Changing a nanobody against an RNase A-like domain-containing protein

The target, an RNase A-like domain-containing protein from Lachnospiraceae: MNFKEKKVIADRISVWYDEYVDRYFSDISRFGHLKNRHIDVDDKMLMRRITNEGLYFSSTFSGLSETMIVELCLCGLHEFKDEVTLYMADRDDHEDYKLFINTDRVIGKSYYKNPQLHNWDNGAVECMDFIIAIKHRLEDNGFYIATVYPVCGDFDNW

The starting nanobody (both chains are numbered sequentially): QVQLQESGGGLVQAGGSLRLSCAVSGSTFSIVAIGWYRQAPGKQREFVASIFRSGITEYRDSVKGRFTISRDNAKNTVYLQMNSLKPEDTAVYYCNALVVKKGGRGKLEHYWGQGTQVTVSS

Predicted structure:
Amino acid sequence: MNFKEKKVIADRISVWYDEYVDRYFSDISRFGHLKNRHIDVDDKMLMRRITNEGLYFSSTFSGLSETMIVELCLCGLHEFKDEVTLYMADRDDHEDYKLFINTDRVIGKSYYKNPQLHNWDNGAVECMDFIIAIKHRLEDNGFYIATVYPVCGDFDNW
Amino acid sequence: QVQLQESGGGLVQAGGSLRLSCAVSGSTFSIVAIGWYRQAPGKQREFVASIFRSGITEYRDSVKGRFTISRDNAKNTVYLQMNSLKPEDTAVYYCNALVVKKGGRGKLEHYWGQGTQVTVSS
């Protein structure tokens, strides 16, 4: 599907997009793994997930309320309406779409896998960015949030 | 671009009331929260109250029950109703908007009004 074809469909989605975002993502249960894996998670749990699940990193928000995180995500989805509606229009794209938000303040922390065989003695790295990862809904023409998590620097490949 | 204009400050006796207004212009979909901060001479600016885009409100503990933040969407105006005022509430009150802006990546920015003086006399 070329860009002009996607734009026509995206313009149709844009008619209802704002209401969809506000209604569908009204509480934290719609935010995928955010609450269980990425809010105020202690350091032992972050490190355990890396080891047990073979992750490159594991991160958590800290010092922000659930309300603030949800509201940031909603505003991000509204600000990136053009990009998200183009993603929604391309139903054959099975990749995640990732929105990056920079805050210029510490909003969380992450542990990163040490490439050596030793433990994670270096401590957590402070994060000032976060990602909203979205996917197409299989059941309709909408999208869902797969997860939301802090990152330290550019993690486009994750 | 978001612009904020405060009004409603003044001089009031302890126990009195004032209502501050913050007129908001520009795009409102990108505003996470609009709120009030205050700064007394020689002190750091401190949070007072905020109202999120969703309508959820938050307050500094010392003002809970005395101050109420509200929004009139028709006028694009946020209000801070301040009741039972105390001399320690004396400060310059600043309206603040917390905004997600697009510029390649999303960026979280604060926008500030010019401030309005509230003076509570004994």

All structures and outcomes here were computed, and none was confirmed by experiment.

The first round combined S30I, R53K and L108F. The binder's S30 (CDR1) grazed target C75 and E79, and its R53 (CDR2) formed a salt bridge with D22 and a hydrogen bond to H78. Its L108 (CDR3) lay against L72 and T103, pairing backbones with N102. In the model, these changes appeared to leave the binder far worse at binding. No reliable pose emerged. Lysine may have struggled to span D22 and H78 as arginine did, but any of the changes could have been responsible.

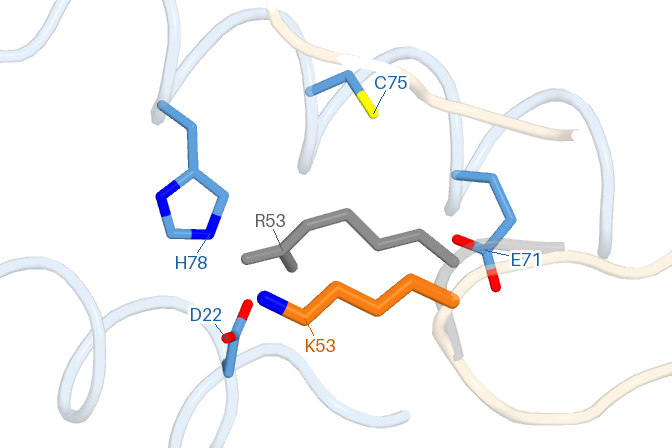
R53K on the incumbent's pose near target D22, E71 and H78, with the old side chain gray, the new one orange and target residues blue. Here and below, any dashes link polar atoms that lie close in one sampled model; the description keeps to bonds found in a majority of the models.

Round two tried L98D and H110E in CDR3, where L98 rested on target M68 and H110 only brushed the target's R105. The pair sharply reduced predicted affinity, and the model could not place the binder with confidence. Putting a charged aspartate against greasy methionine seemed the likelier problem.

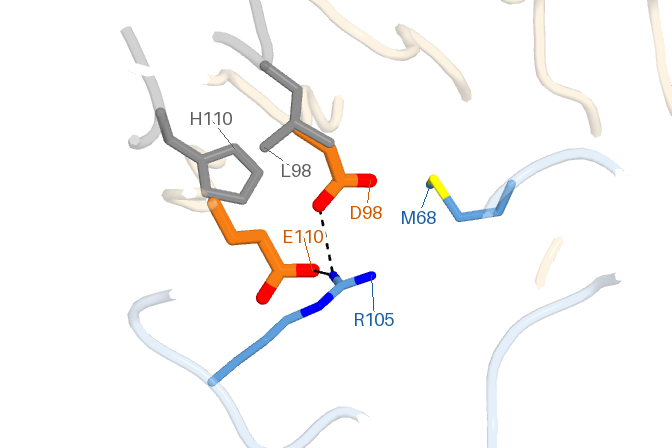
L98D and H110E beside target M68 and R105.

Round three made R105G and G106R in CDR3. The binder's R105 touched target F100 and formed a salt bridge with D156, while G106 hydrogen-bonded backbone to backbone with F100 and N102. Afterward, predicted affinity was much lower, with no dependable pose. Glycine allows close approaches and unusual backbone angles, so replacing G106 may have disrupted the pairing with that target strand.

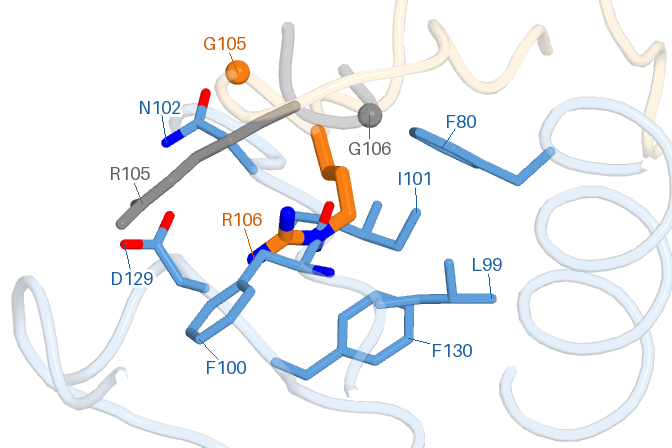
G106R and R105G on the incumbent's pose, near target F100, I101 and N102.

Round four paired F52M with R105Q. The binder's F52 (CDR2) covered target T67, M68 and E71, and its R105 reached F100 and D156. I'd call this a heavy loser for predicted binding. Without a credible pose, I couldn't tell whether losing the ring or the arginine mattered more.

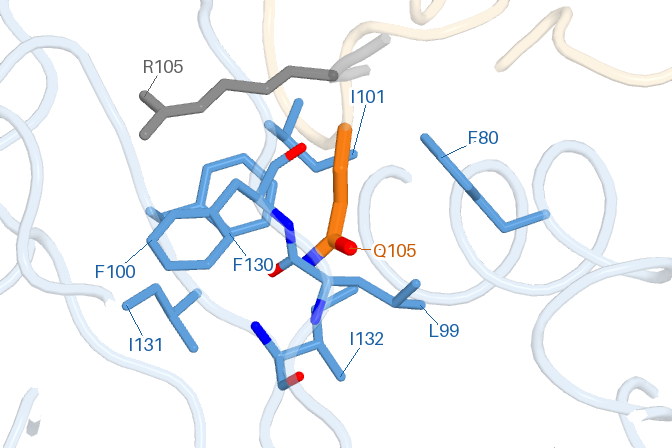
R105Q on the incumbent's pose, near target F80 and F100.

Round five brought K102T, R105S and L108F. The binder's K102 (CDR3) lay along target E79, F80 and E83, with a backbone hydrogen bond to E79 and a salt bridge to E83. Its R105 sat on F100, and its L108 on L72 and T103. The modelled binder appeared far worse at binding and found no convincing position. Short, uncharged threonine could hardly have replaced the lysine's salt bridge, though that was only one suspect.

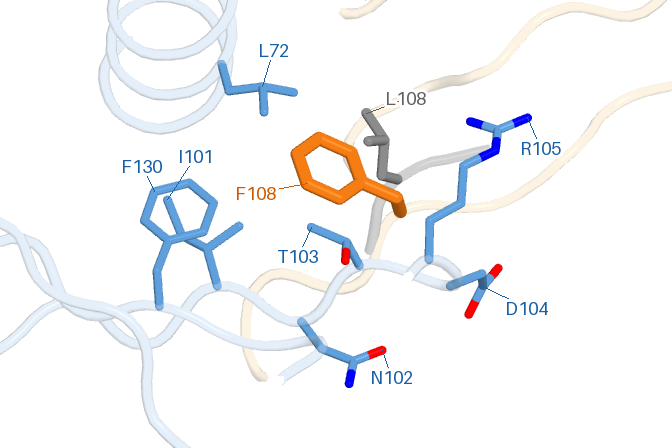
L108F near target L72, N102 and T103.

Round six tested F29L and F52L. The binder's F29 (CDR1) leaned on target D18 and H78, and its F52 on T67, M68 and E71. These substitutions enhanced predicted affinity, and the variant became the incumbent. L29 kept the same partners, while L52 retained only M68. Elsewhere, binder S30 gained a hydrogen bond to the E79 backbone and R53 a salt bridge with E71, although V32 lost touch with E71. The smaller side chains may have let the loops settle differently.

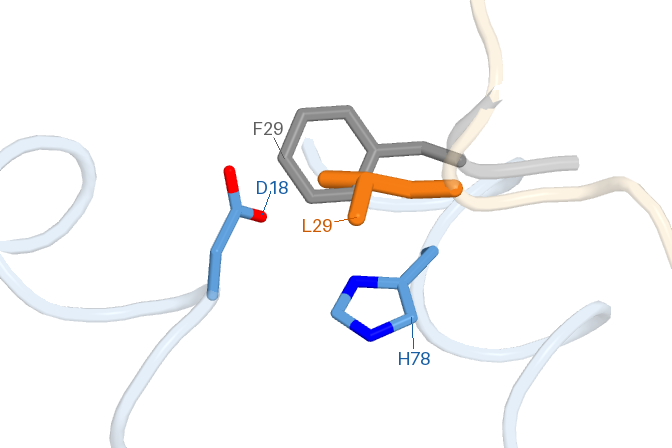
F29L beside target D18 and H78.

Round seven made L29S and G106V, replacing the binder's leucine on target D18 and H78 and the glycine paired with F100 and N102. After these changes, computed affinity was far lower and the pose uncertain. Serine probably offered too little surface, or branched valine crowded the strand pairing, as arginine may have done earlier.

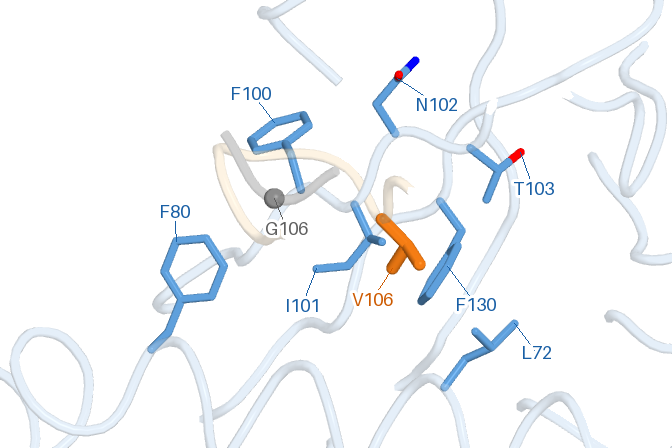
G106V on the incumbent's pose, near target F100, I101 and N102.

Round eight combined S30N and L108W. The binder's S30 now hydrogen-bonded to target E79, including its backbone, and L108 still sat against L72 and T103. I'd rate the pair a big loser for predicted binding. No trustworthy complex formed. Tryptophan may have been too bulky beside the paired backbones, or asparagine may have spoiled the serine's bonds.

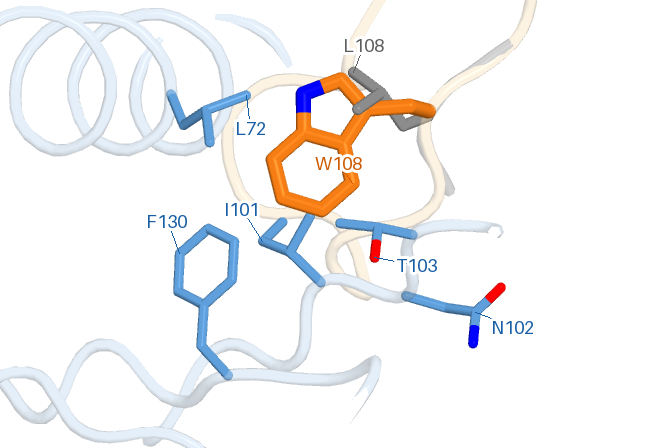
L108W on the incumbent's pose, near target L72, N102 and T103.

Round nine tried S54G, K102E and L108F. The binder's S54 (CDR2) hydrogen-bonded to target E71, K102 bridged to E83, and L108 touched L72 and T103. In the model, the result looked much worse at binding, with no settled pose. Reversing the lysine's charge beside acidic E79 and E83 plausibly caused repulsion, though L108F had featured in earlier losses too.

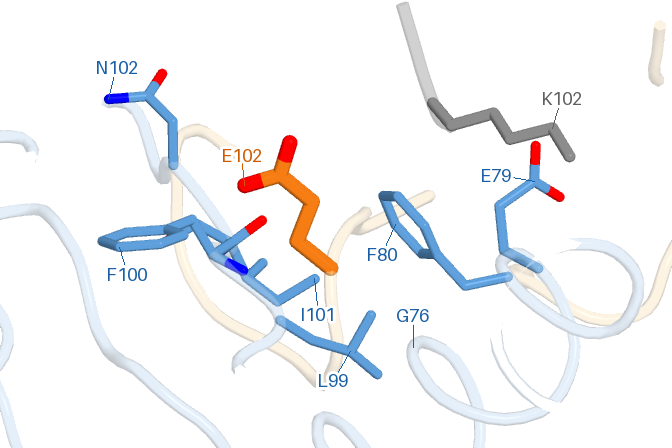
K102E on the incumbent's pose, near target E79 and F80.

Round ten made S54G, V100A and L108G. The binder's S54 bonded to target E71, its V100 (CDR3) met C75 and E79, and its L108 met L72 and T103. The substitutions greatly reduced predicted affinity and left the pose unresolved. Each shortened a side chain, so the combination probably stripped away too much contact surface.

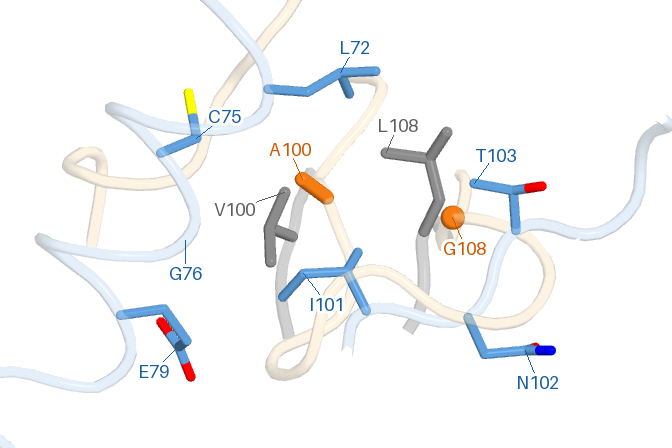
V100A and L108G on the incumbent's pose, near target L72, C75, E79 and T103.

Round eleven paired V100I with H110D. The binder's V100 rested on target C75 and E79, while H110 had no steady partner. Afterward, predicted affinity was higher, and both changes were carried forward. I100 kept the valine's contacts and added L72, G76 and I101, suggesting that it filled spare room between the target's helix and strand. D110 formed a salt bridge with the target's R105, which binder L108 now touched too. Either gain might have outweighed the loss of the bonds from S30 to the E79 backbone and from R53 to E71.

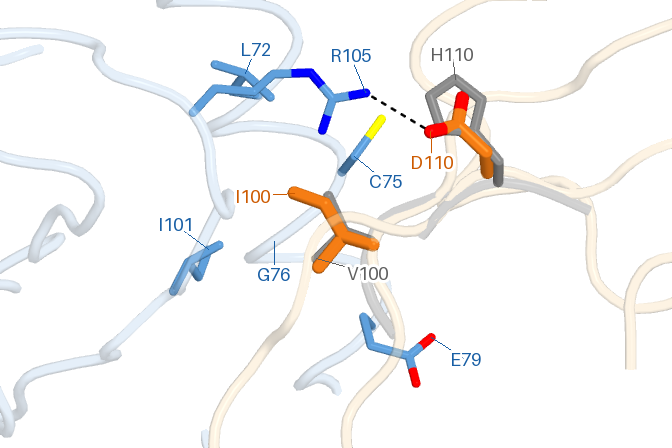
V100I and H110D with target L72, C75, G76, I101 and R105.

Round twelve tested L52F and R105Y. The binder's L52 touched target M68, while its R105 now lay against F100 and F155 and bridged to D154. I'd call the pair roughly neutral for predicted binding, so the incumbent stayed. F52 regained T67 and E71, and Y105 lay on F100 and N102 without the salt bridge. Binder V32 and L98 picked up E71 and M68 respectively, but L29 lost D18 and H78, and R53 came away from E71. Gains and losses may have cancelled.

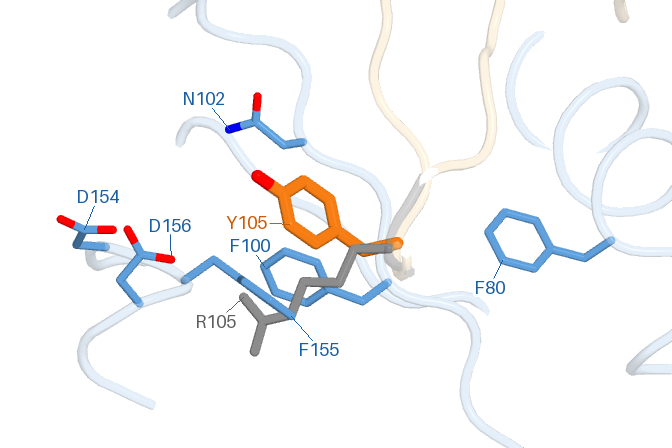
R105Y near target F100, N102, D154 and F155.

Round thirteen combined A33K, S54L and R105Y. The binder's A33 (CDR1) had no lasting contact, S54 hydrogen-bonded to target E71, and R105 reached F100, F155 and D154. In the model, the variant appeared better at binding, and it became the incumbent. L54 kept the backbone hydrogen bond to E71 and added packing against E71 and L74. Y105 again met F100 and N102, while K33 found no steady partner. Binder L52 gained T67 and E71, and R53 traded its H78 hydrogen bond and E71 packing for a backbone bond to E71. The leucine's added hydrophobic surface was my leading explanation, though it was never tested alone.

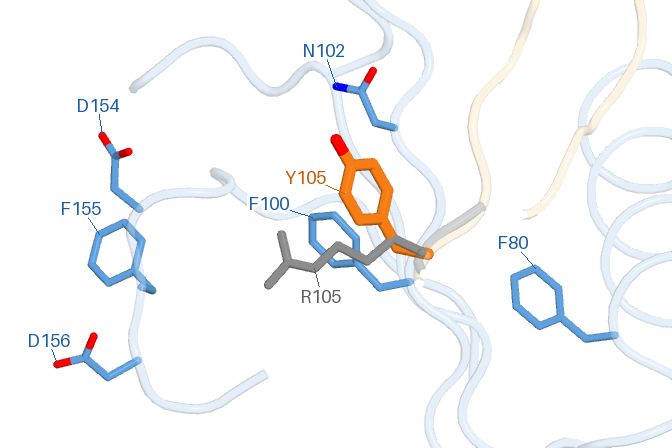
R105Y with target F80, F100 and N102.

Round fourteen tried L52F with I56P in CDR2. The binder's L52 now touched target T67 and E71, and its I56 touched T67. These substitutions raised predicted affinity and were kept. F52 added M68, and P56 stayed on T67. Binder R53 recovered its H78 hydrogen bond while losing a salt bridge and backbone bond to E71. Proline may have stiffened the loop. Since swaps in both directions at position 52 had accompanied gains, the preference there probably depended on the surrounding residues.

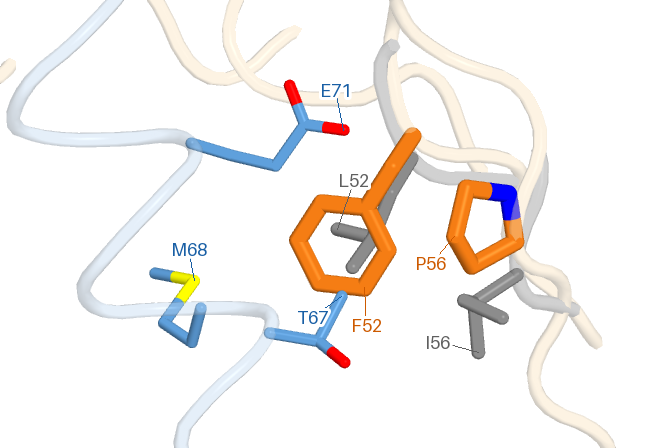
L52F and I56P beside target T67, M68 and E71.

Round fifteen made T28I in CDR1 and V99A in CDR3, at binder positions with no consistent target contact. Afterward, predicted affinity was about the same, and the incumbent stayed. Neither new residue engaged the target, which probably explained the indifference, and binder I100 merely lost touch with G76.

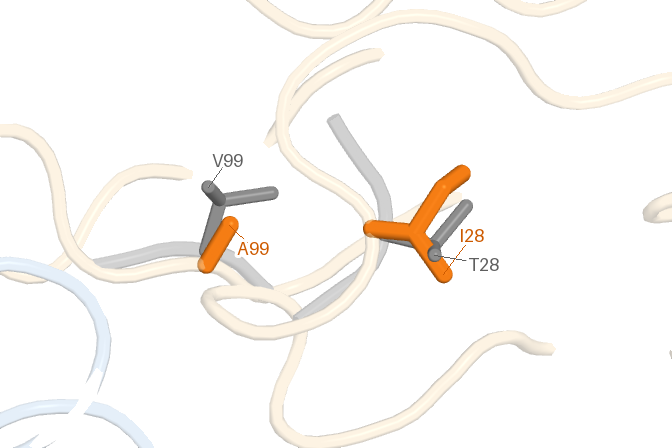
T28I and V99A, with no target residue close enough to draw.

The best design overall came from round fourteen and carried F29L, A33K, S54L, I56P, V100I, R105Y and H110D. It had a confidently modelled interface and was predicted to bind far better than the starting nanobody.

Its sequence: QVQLQESGGGLVQAGGSLRLSCAVSGSTLSIVKIGWYRQAPGKQREFVASIFRLGPTEYRDSVKGRFTISRDNAKNTVYLQMNSLKPEDTAVYYCNALVIKKGGYGKLEDYWGQGTQVTVSS

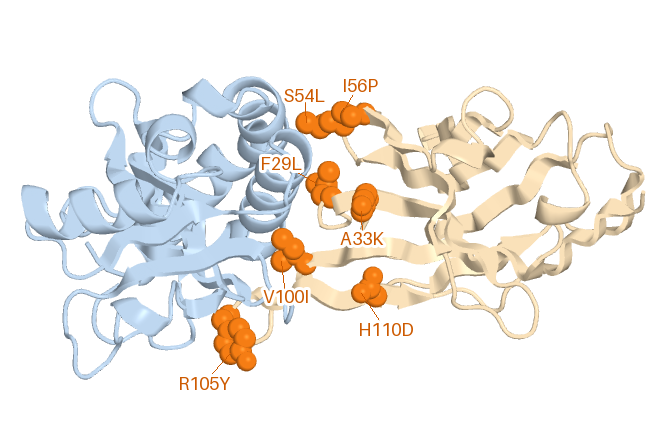
The final complex, with the target pale blue, the binder pale orange and the changed side chains as orange spheres.

Bearing in mind that changes always came in groups, the predictions favored hydrophobic coverage of the target's helices. That meant binder L29 on D18 and H78, V32 on L72 and C75, F52 and P56 around T67, L54 on L74, L98 on M68, and I100 reaching from L72 and C75 to I101. Along the target's F100 to N102 strand, they favored backbone pairing through binder G106 and L108, with a large tyrosine or arginine at binder position 105. The preferred polar partners were binder S30 for E79, R53 for D22 and H78, K102 for E83, and D110 for the target's R105.

The predictions argued against combinations that put a charge at binder position 98, removed the positive charge at 102, added a side chain at 106, replaced L108 with an aromatic or glycine, or cut the packing residues at 29, 54, 100 and 105 down to small ones.